Client: The target is bacterial coproporphyrinogen III oxidase: MSKLISYKEPFAAFIKQLQNEICSALEQLDGKALFEEDLWQREGGGGGRTRVITNGQVFEKGGVNTSEVYGILPETMVQYLNVK

The starting minibinder is: QNLLLYTFLFVEVSLKTRKKKKEKKKMQKKTLKILLRIILSKLSANPYFYAAVYADDDGTIVIVIDIVKAIKNKKKKKKKQ

A model of the two together, with the target as the first chain:
């Protein structure tokens, strides 16, 4: 296949997986509290996933948040990702 | 027109205020070590993302991961093809 992989799904999937691993590690470190999750959508395109932990044994509070925003790709990114 | 996907991850954690300063700093280092191990492993597989890490003396850690490599390389590539 001559073009690179789909760009939207790999970026979003990577960041969500990283968010999952970070949250899991923080929960294991804390040993008591768990993250609570909120999915939100942005008018105009995109959205995010907010995960918040509070009142733990180790952590007073924490947030691990992802965000996706759609817009016009810069020319350098278009070429690097092989998207026209 | 092409869509720009700006994807980022923001981490902010604060340790319990009741901990002694020495224990808080030790736990902060442990927490940071674990987070950096995960992040460095993942970023090595995806060159589009950059991580910035900040930690203070009060037991707070902030990590920002976003897409910055394509913008940063614009001047070096200058291609024309």
């Amino acid at each position: 296949m001559s073009k690179l992989i789909s760009y939207k799904e790999p970026f979003a999937a990577f960041i969500k997986q990283l968010q999952n691993e970070i949250c899991s590690a923080l929960e294991q470190l804390d040993g008591k509290a768990l993250f609570e999750e909120d999915l939100w959508q942005r008018e105009g395109g995109g959205g995010g996933r907010t995960r918040v932990i509070t009142n733990g044994q180790v952590f007073e509070k924490g947030g691990v948040n992802t965000s996706e925003v759609y817009g016009i790709l810069p020319e350098t990114m278009v070429q690097y990702l092989n998207v026209k | 027109q092409n869509l720009l996907l700006y994807t980022f991850l923001f981490v902010e954690v604060s340790l319990k205020t009741r901990k002694k300063k020495k224990e808080k700093k030790k736990m902060q280092k442990k927490t940071l070590k674990i987070l950096l191990r995960i992040i460095l492993s993942k970023l090595s597989a995806n060159p589009y993302f950059y991580a910035a890490v900040y930690a203070d003396d009060d037991g707070t850690i902030v990590i920002v991961i976003d897409i910055v490599k394509a913008i940063k390389n614009k001047k070096k590539k200058k291609k024309k093809q």

Consultant: Every structure and binding outcome here is computed, not measured.

Client: Say whether leucine in place of the binder's Phe10, with serine in place of Ala70, raises predicted binding.

Consultant: It doesn't; predicted binding is flat, so the starting design remains the baseline. Strand position 10 hydrogen-bonds to target Asn65 through its backbone, which leucine does equally well. Position 70 has no lasting target contact either way.

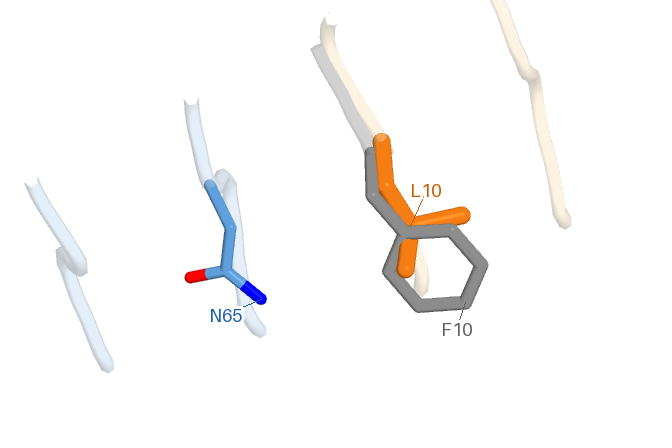
Leucine in place of Phe10 near target Asn65, with the old side chain gray, the new one orange and target residues blue. Dashes in these pictures mark polar contacts in a single prediction; the text follows the consensus of the predictions, so the two can differ.

Client: Up, down or flat: isoleucine in place of Leu3 and tyrosine in place of Glu12?

Consultant: Predicted flat. Binder Tyr12 keeps the backbone bond to target Gly63 and lays its ring against Lys61 and Gly62. Binder loop residue 3 goes from grazing target Gly71 through Leu73 to touching target Leu4. The added contact brings no net benefit.

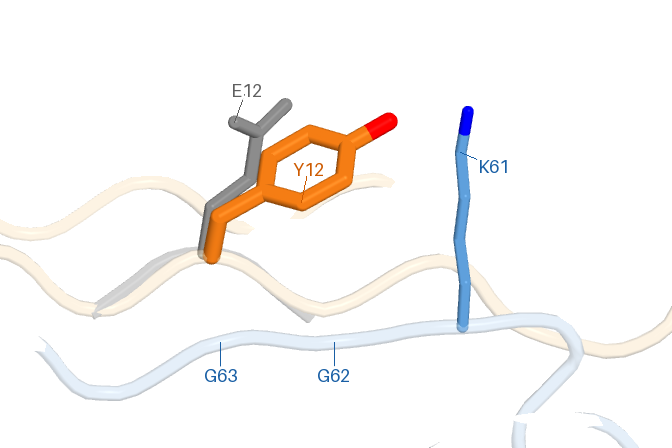
Tyrosine in place of Glu12, with target Lys61, Gly62 and Gly63.

Client: I'm curious whether threonine in place of Leu5 and valine in place of Phe10 hold the target more firmly.

Consultant: No, just as firmly, by prediction. Both β-branched residues suit a strand. Binder position 5 trades target Lys8 for Glu68 while staying against Tyr70, and binder Val10 keeps the backbone bond to target Asn65.

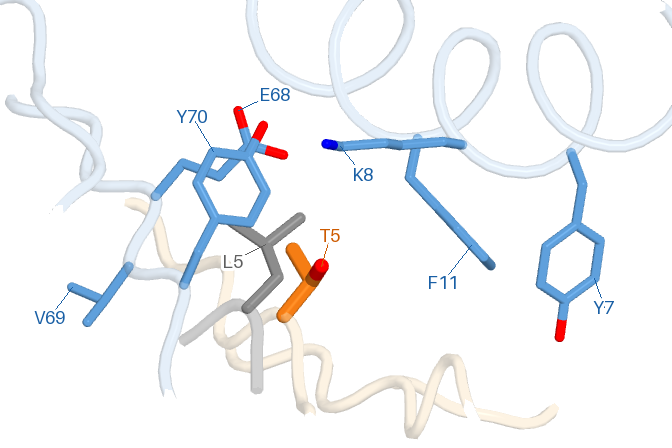
Threonine in place of Leu5, with target residues including Lys8, Glu68 and Tyr70.

Client: Does tyrosine in place of Asn2, with aspartate in place of Phe10, bind less well?

Consultant: No, just as well in the model. Binder loop residue 2 loses its backbone bond to target Leu73 and its contact with Val78, while binder Asp10 adds a hydrogen bond to target Asn65. These may cancel, or neither may matter much.

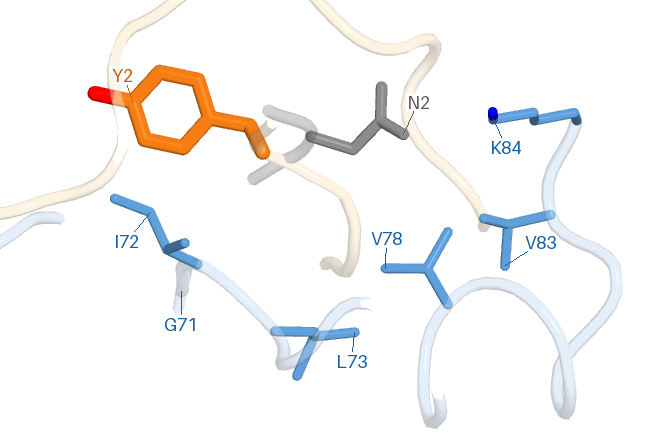
Tyrosine in place of Asn2, with target residues including Gly71, Leu73 and Val78.

Client: Say whether aspartate in place of Leu3 and valine in place of Ile71 raise binding.

Consultant: They don't; computed binding is flat. Binder Leu3 only brushes the target, so aspartate has little to lose, and binder helix position 71 has no stable contact before or after.

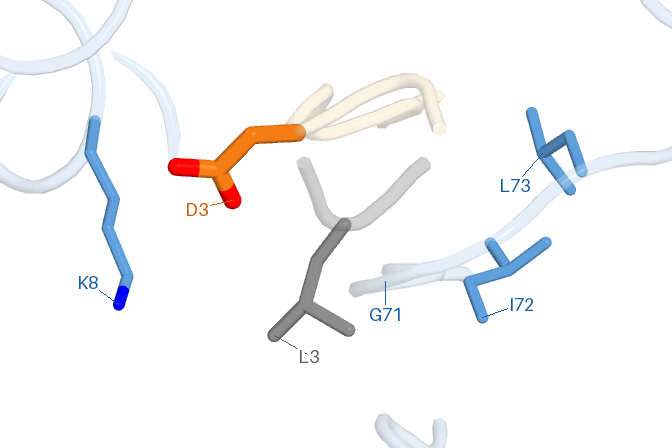
Aspartate in place of Leu3, with target Lys8, Gly71, Ile72 and Leu73.

Client: Up, down or flat for isoleucine in place of both Leu5 and Leu15?

Consultant: Flat, as predicted binding goes. Binder Ile5 still meets target Lys8 and Tyr70. At the strand's other end, binder Ile15 keeps target Phe59 but loses Val58, and binder Lys16 loses its hydrogen bond to target Asn55. These similar hydrophobic shapes appear interchangeable.

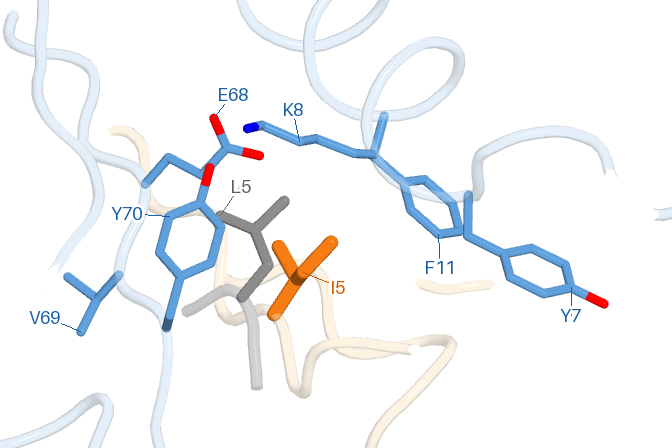
Isoleucine in place of Leu5, with target residues including Lys8 and Tyr70.

Client: Is the target held more firmly with alanine in place of Ile34 and leucine in place of Ile71?

Consultant: No, the predicted hold is unchanged. In the binder's first helix, Ile34 rests against target Leu29, which alanine hardly reaches, so that contact seems dispensable. Binder position 71 again has no steady partner.

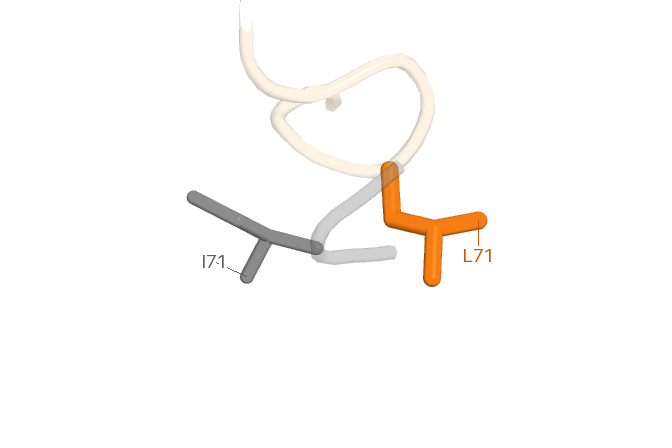
Leucine in place of Ile71, with no target residue close enough to draw.

Client: Does glycine in place of Leu3, with lysine in place of Ile67, bind less well?

Consultant: No, it is predicted to bind better and becomes the baseline. Binder Gly3 gives up a glancing contact, and loop residue Lys67 touches target Phe11 as isoleucine did, plausibly through its hydrocarbon stem. Binder Thr7 and Ile65 now also reach target Phe11, and binder Met27 reaches target Leu29, though a few contacts elsewhere lapse. Better enclosure of that aromatic ring may help, but neither substitution can be credited alone.

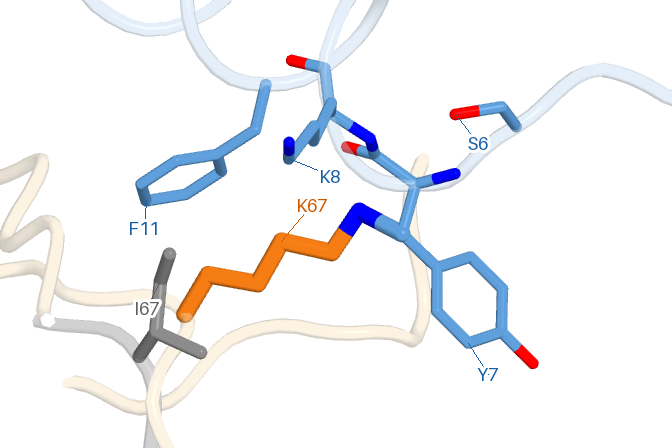
Lysine in place of Ile67, with target Ser6, Tyr7, Lys8 and Phe11.

Client: Say whether valine in place of Phe10 and glutamate in place of Lys78 raise binding.

Consultant: They do in the prediction, and both join the baseline. Binder Val10 keeps the backbone bond to target Asn65 but loses the contacts that phenylalanine has by now made with target Met77 and Tyr80. Binder helix position 78 reverses its charge without any steady target contact. The contacts don't explain the gain, and the earlier pairing that included Val10 was flat.

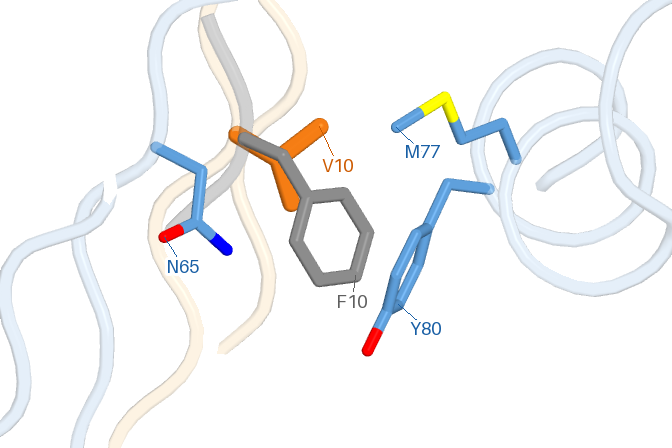
Valine in place of Phe10, with target Asn65, Met77 and Tyr80.

Client: Up, down or flat: asparagine in place of Gln1 and valine in place of Leu5?

Consultant: Flat in the model. The binder's first residue loses a faint contact with target Gly44. Shorter binder Val5 lets go of target Glu68 but keeps Tyr70, as every substitution tried there does.

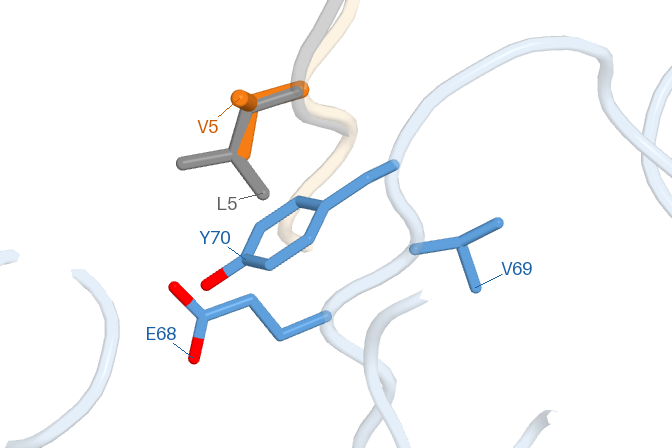
Valine in place of Leu5, with target Glu68, Val69 and Tyr70.

Client: I wonder whether alanine in place of Phe8 and leucine in place of Lys16 give a firmer hold.

Consultant: No, the predicted hold is weaker, so the baseline stands. Binder Ala8 keeps its backbone bond but loses the ring's packing against target Ser67, Met77 and Leu81. In the loop after the strand, binder Leu16 still lies along target Gln57 through Glu60, but lacks lysine's hydrogen bonds to Asn55 and Gly56 and its salt bridge to Glu60. Either loss could be responsible, and new hydrogen bonds from binder Thr17 to target Glu60 don't compensate.

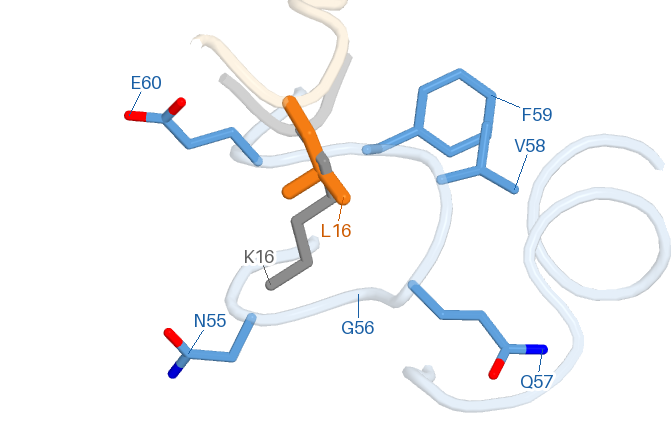
Leucine in place of Lys16, with target Asn55 through Glu60.

Client: Does threonine in place of Ser14, with leucine in place of Ile38, bind less well?

Consultant: No, modelled binding is the same. Binder Thr14 keeps the backbone bonds to target Glu60 and Lys61 and adds packing against Lys61. Binder Leu38 lies against the target helix at Glu21 and Ile22, just as isoleucine does.

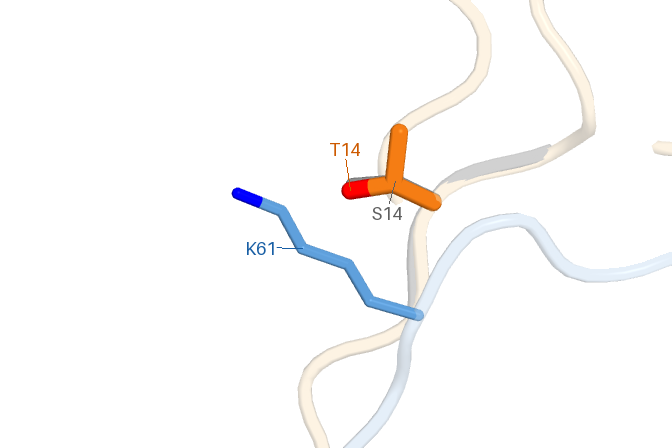
Threonine in place of Ser14, with target Lys61.

Client: Say whether alanine in place of Lys42 and glutamate in place of Asp66 raise binding.

Consultant: They don't; predicted binding is level. Binder helix position 42 loses its salt bridge to target Glu21, keeps Phe14 and picks up Leu18. The longer binder Glu66 settles against target Leu81, which aspartate only skims. The salt bridge looks expendable.

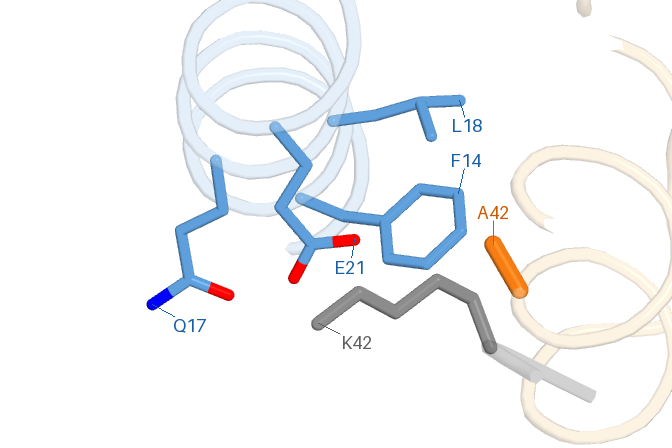
Alanine in place of Lys42, with target Phe14, Gln17, Leu18 and Glu21.

Client: Up, down or flat: serine in place of Thr7 and alanine in place of Lys42?

Consultant: Predicted flat. Lacking threonine's methyl, binder Ser7 loses target Ala12 and Glu68 but keeps Phe11. Binder Ala42 again forfeits the salt bridge to target Glu21, reinforcing the inference that it contributes little.

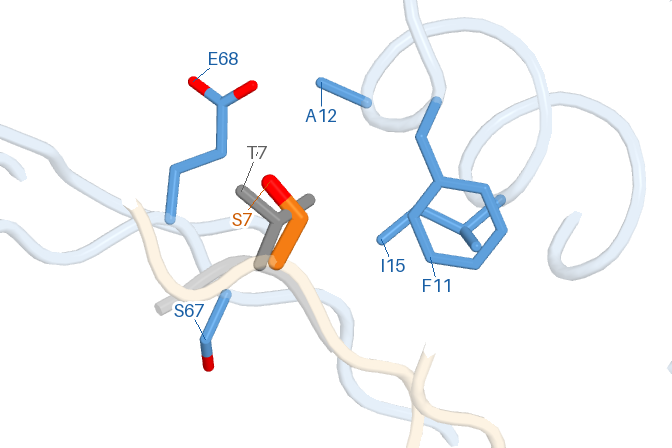
Serine in place of Thr7, with target residues including Phe11, Ala12 and Glu68.

Client: Is the hold firmer with glutamate in place of Lys16 and histidine in place of Phe49?

Consultant: No, it is predicted to be far weaker. Binder Glu16 puts a negative charge beside target Glu60, replacing attraction with repulsion, and loses the hydrogen bonds to Asn55 and Gly56 and most of the packing. Binder His49 still touches target Phe11 and Phe14. The charge reversal is the likelier cause, though a more polar ring against those phenylalanines could contribute.

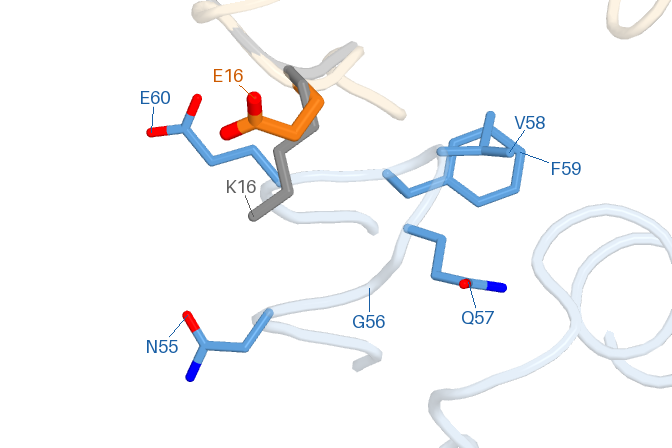
Glutamate in place of Lys16, with target Asn55 through Glu60.

Client: Does isoleucine in place of both Val13 and Leu15 bind less well?

Consultant: No, equally well by prediction. Binder positions 13 and 15 lose target Gly62 and Val58 respectively, but both keep hydrophobic contact with target Phe59, which may be what counts. Binder Thr17 gains contact with target Glu60.

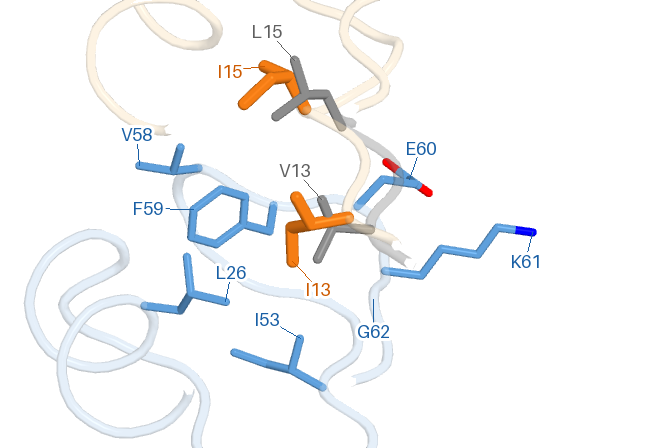
Isoleucine in place of Val13 and Leu15, with target residues including Val58, Phe59 and Gly62.

Client: Say whether serine in place of Tyr6 and tryptophan in place of Val11 raise binding.

Consultant: They don't; they lower predicted binding sharply. Binder Val11 nestles against target Ile22 and Val64, whereas tryptophan loses both and moves to Gly63. Binder Ser6 loses the backbone bond to target Val69 and the contact with Leu73, touching Phe11 instead. Binder Leu4 also loses its backbone bond to target Gly71. Strand pairing appears disrupted, perhaps because tryptophan is too bulky, but the substitutions can't be separated.

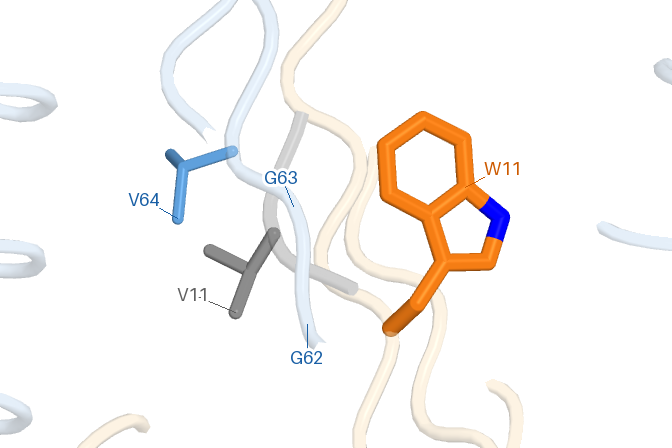
Tryptophan in place of Val11, with target Gly62, Gly63 and Val64.

Client: Up, down or flat: threonine in place of Glu12 and isoleucine in place of Leu15?

Consultant: Computed binding is flat. Binder Thr12 keeps the backbone bond to target Gly63 but loses the hydrogen bond to Tyr80, and binder Ile15 again keeps only target Phe59. Binder Lys16 loses its salt bridge to target Glu60, suggesting that this bridge alone isn't essential.

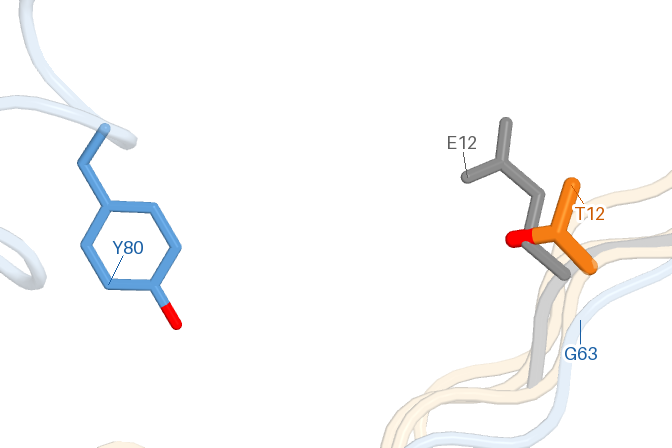
Threonine in place of Glu12, with target Gly63 and Tyr80.

Client: Which design comes out best?

Consultant: The baseline carrying Gly3, Val10, Lys67 and Glu78, which is predicted to bind better than the start, with a confidently modelled interface: QNGLLYTFLVVEVSLKTRKKKKEKKKMQKKTLKILLRIILSKLSANPYFYAAVYADDDGTIVIVIDKVKAIKNKKKKEKKQ

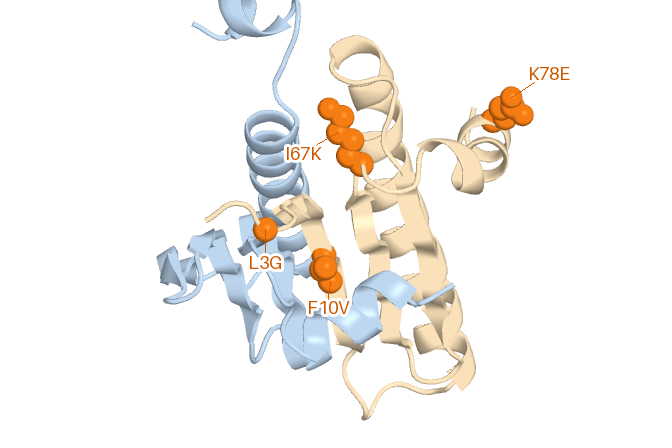
The final complex, with the target pale blue, the binder pale orange and the substituted side chains as orange spheres.

Client: What does this target want from a binder?

Consultant: The predictions favor an unbroken strand, with binder residues 4 through 16 pairing by backbone hydrogen bonds along target Gly71 back to Val58. Its aliphatic side chains, Leu9, Val11, Val13 and Leu15, cover target Leu18, Ile22, Val64 and Phe59. The binder's first helix adds hydrophobic contact through Leu35 and Ile38, while its Phe49, Ile65 and Lys67 surround target Phe11. Several of these positions are never varied, so their role is inferred from contacts.

Binder positions 5, 10, 12 and 42 tolerate varied side chains, and 13, 15 and 38 accept similar hydrophobic ones. The predictions favor keeping aromatic residues at 6, 8 and 49, a compact hydrophobic one at 11 and lysine at 16, though the evidence comes from paired substitutions. Above all, they argue against a negative charge beside target Glu60 and against changes that disturb the strand pairing.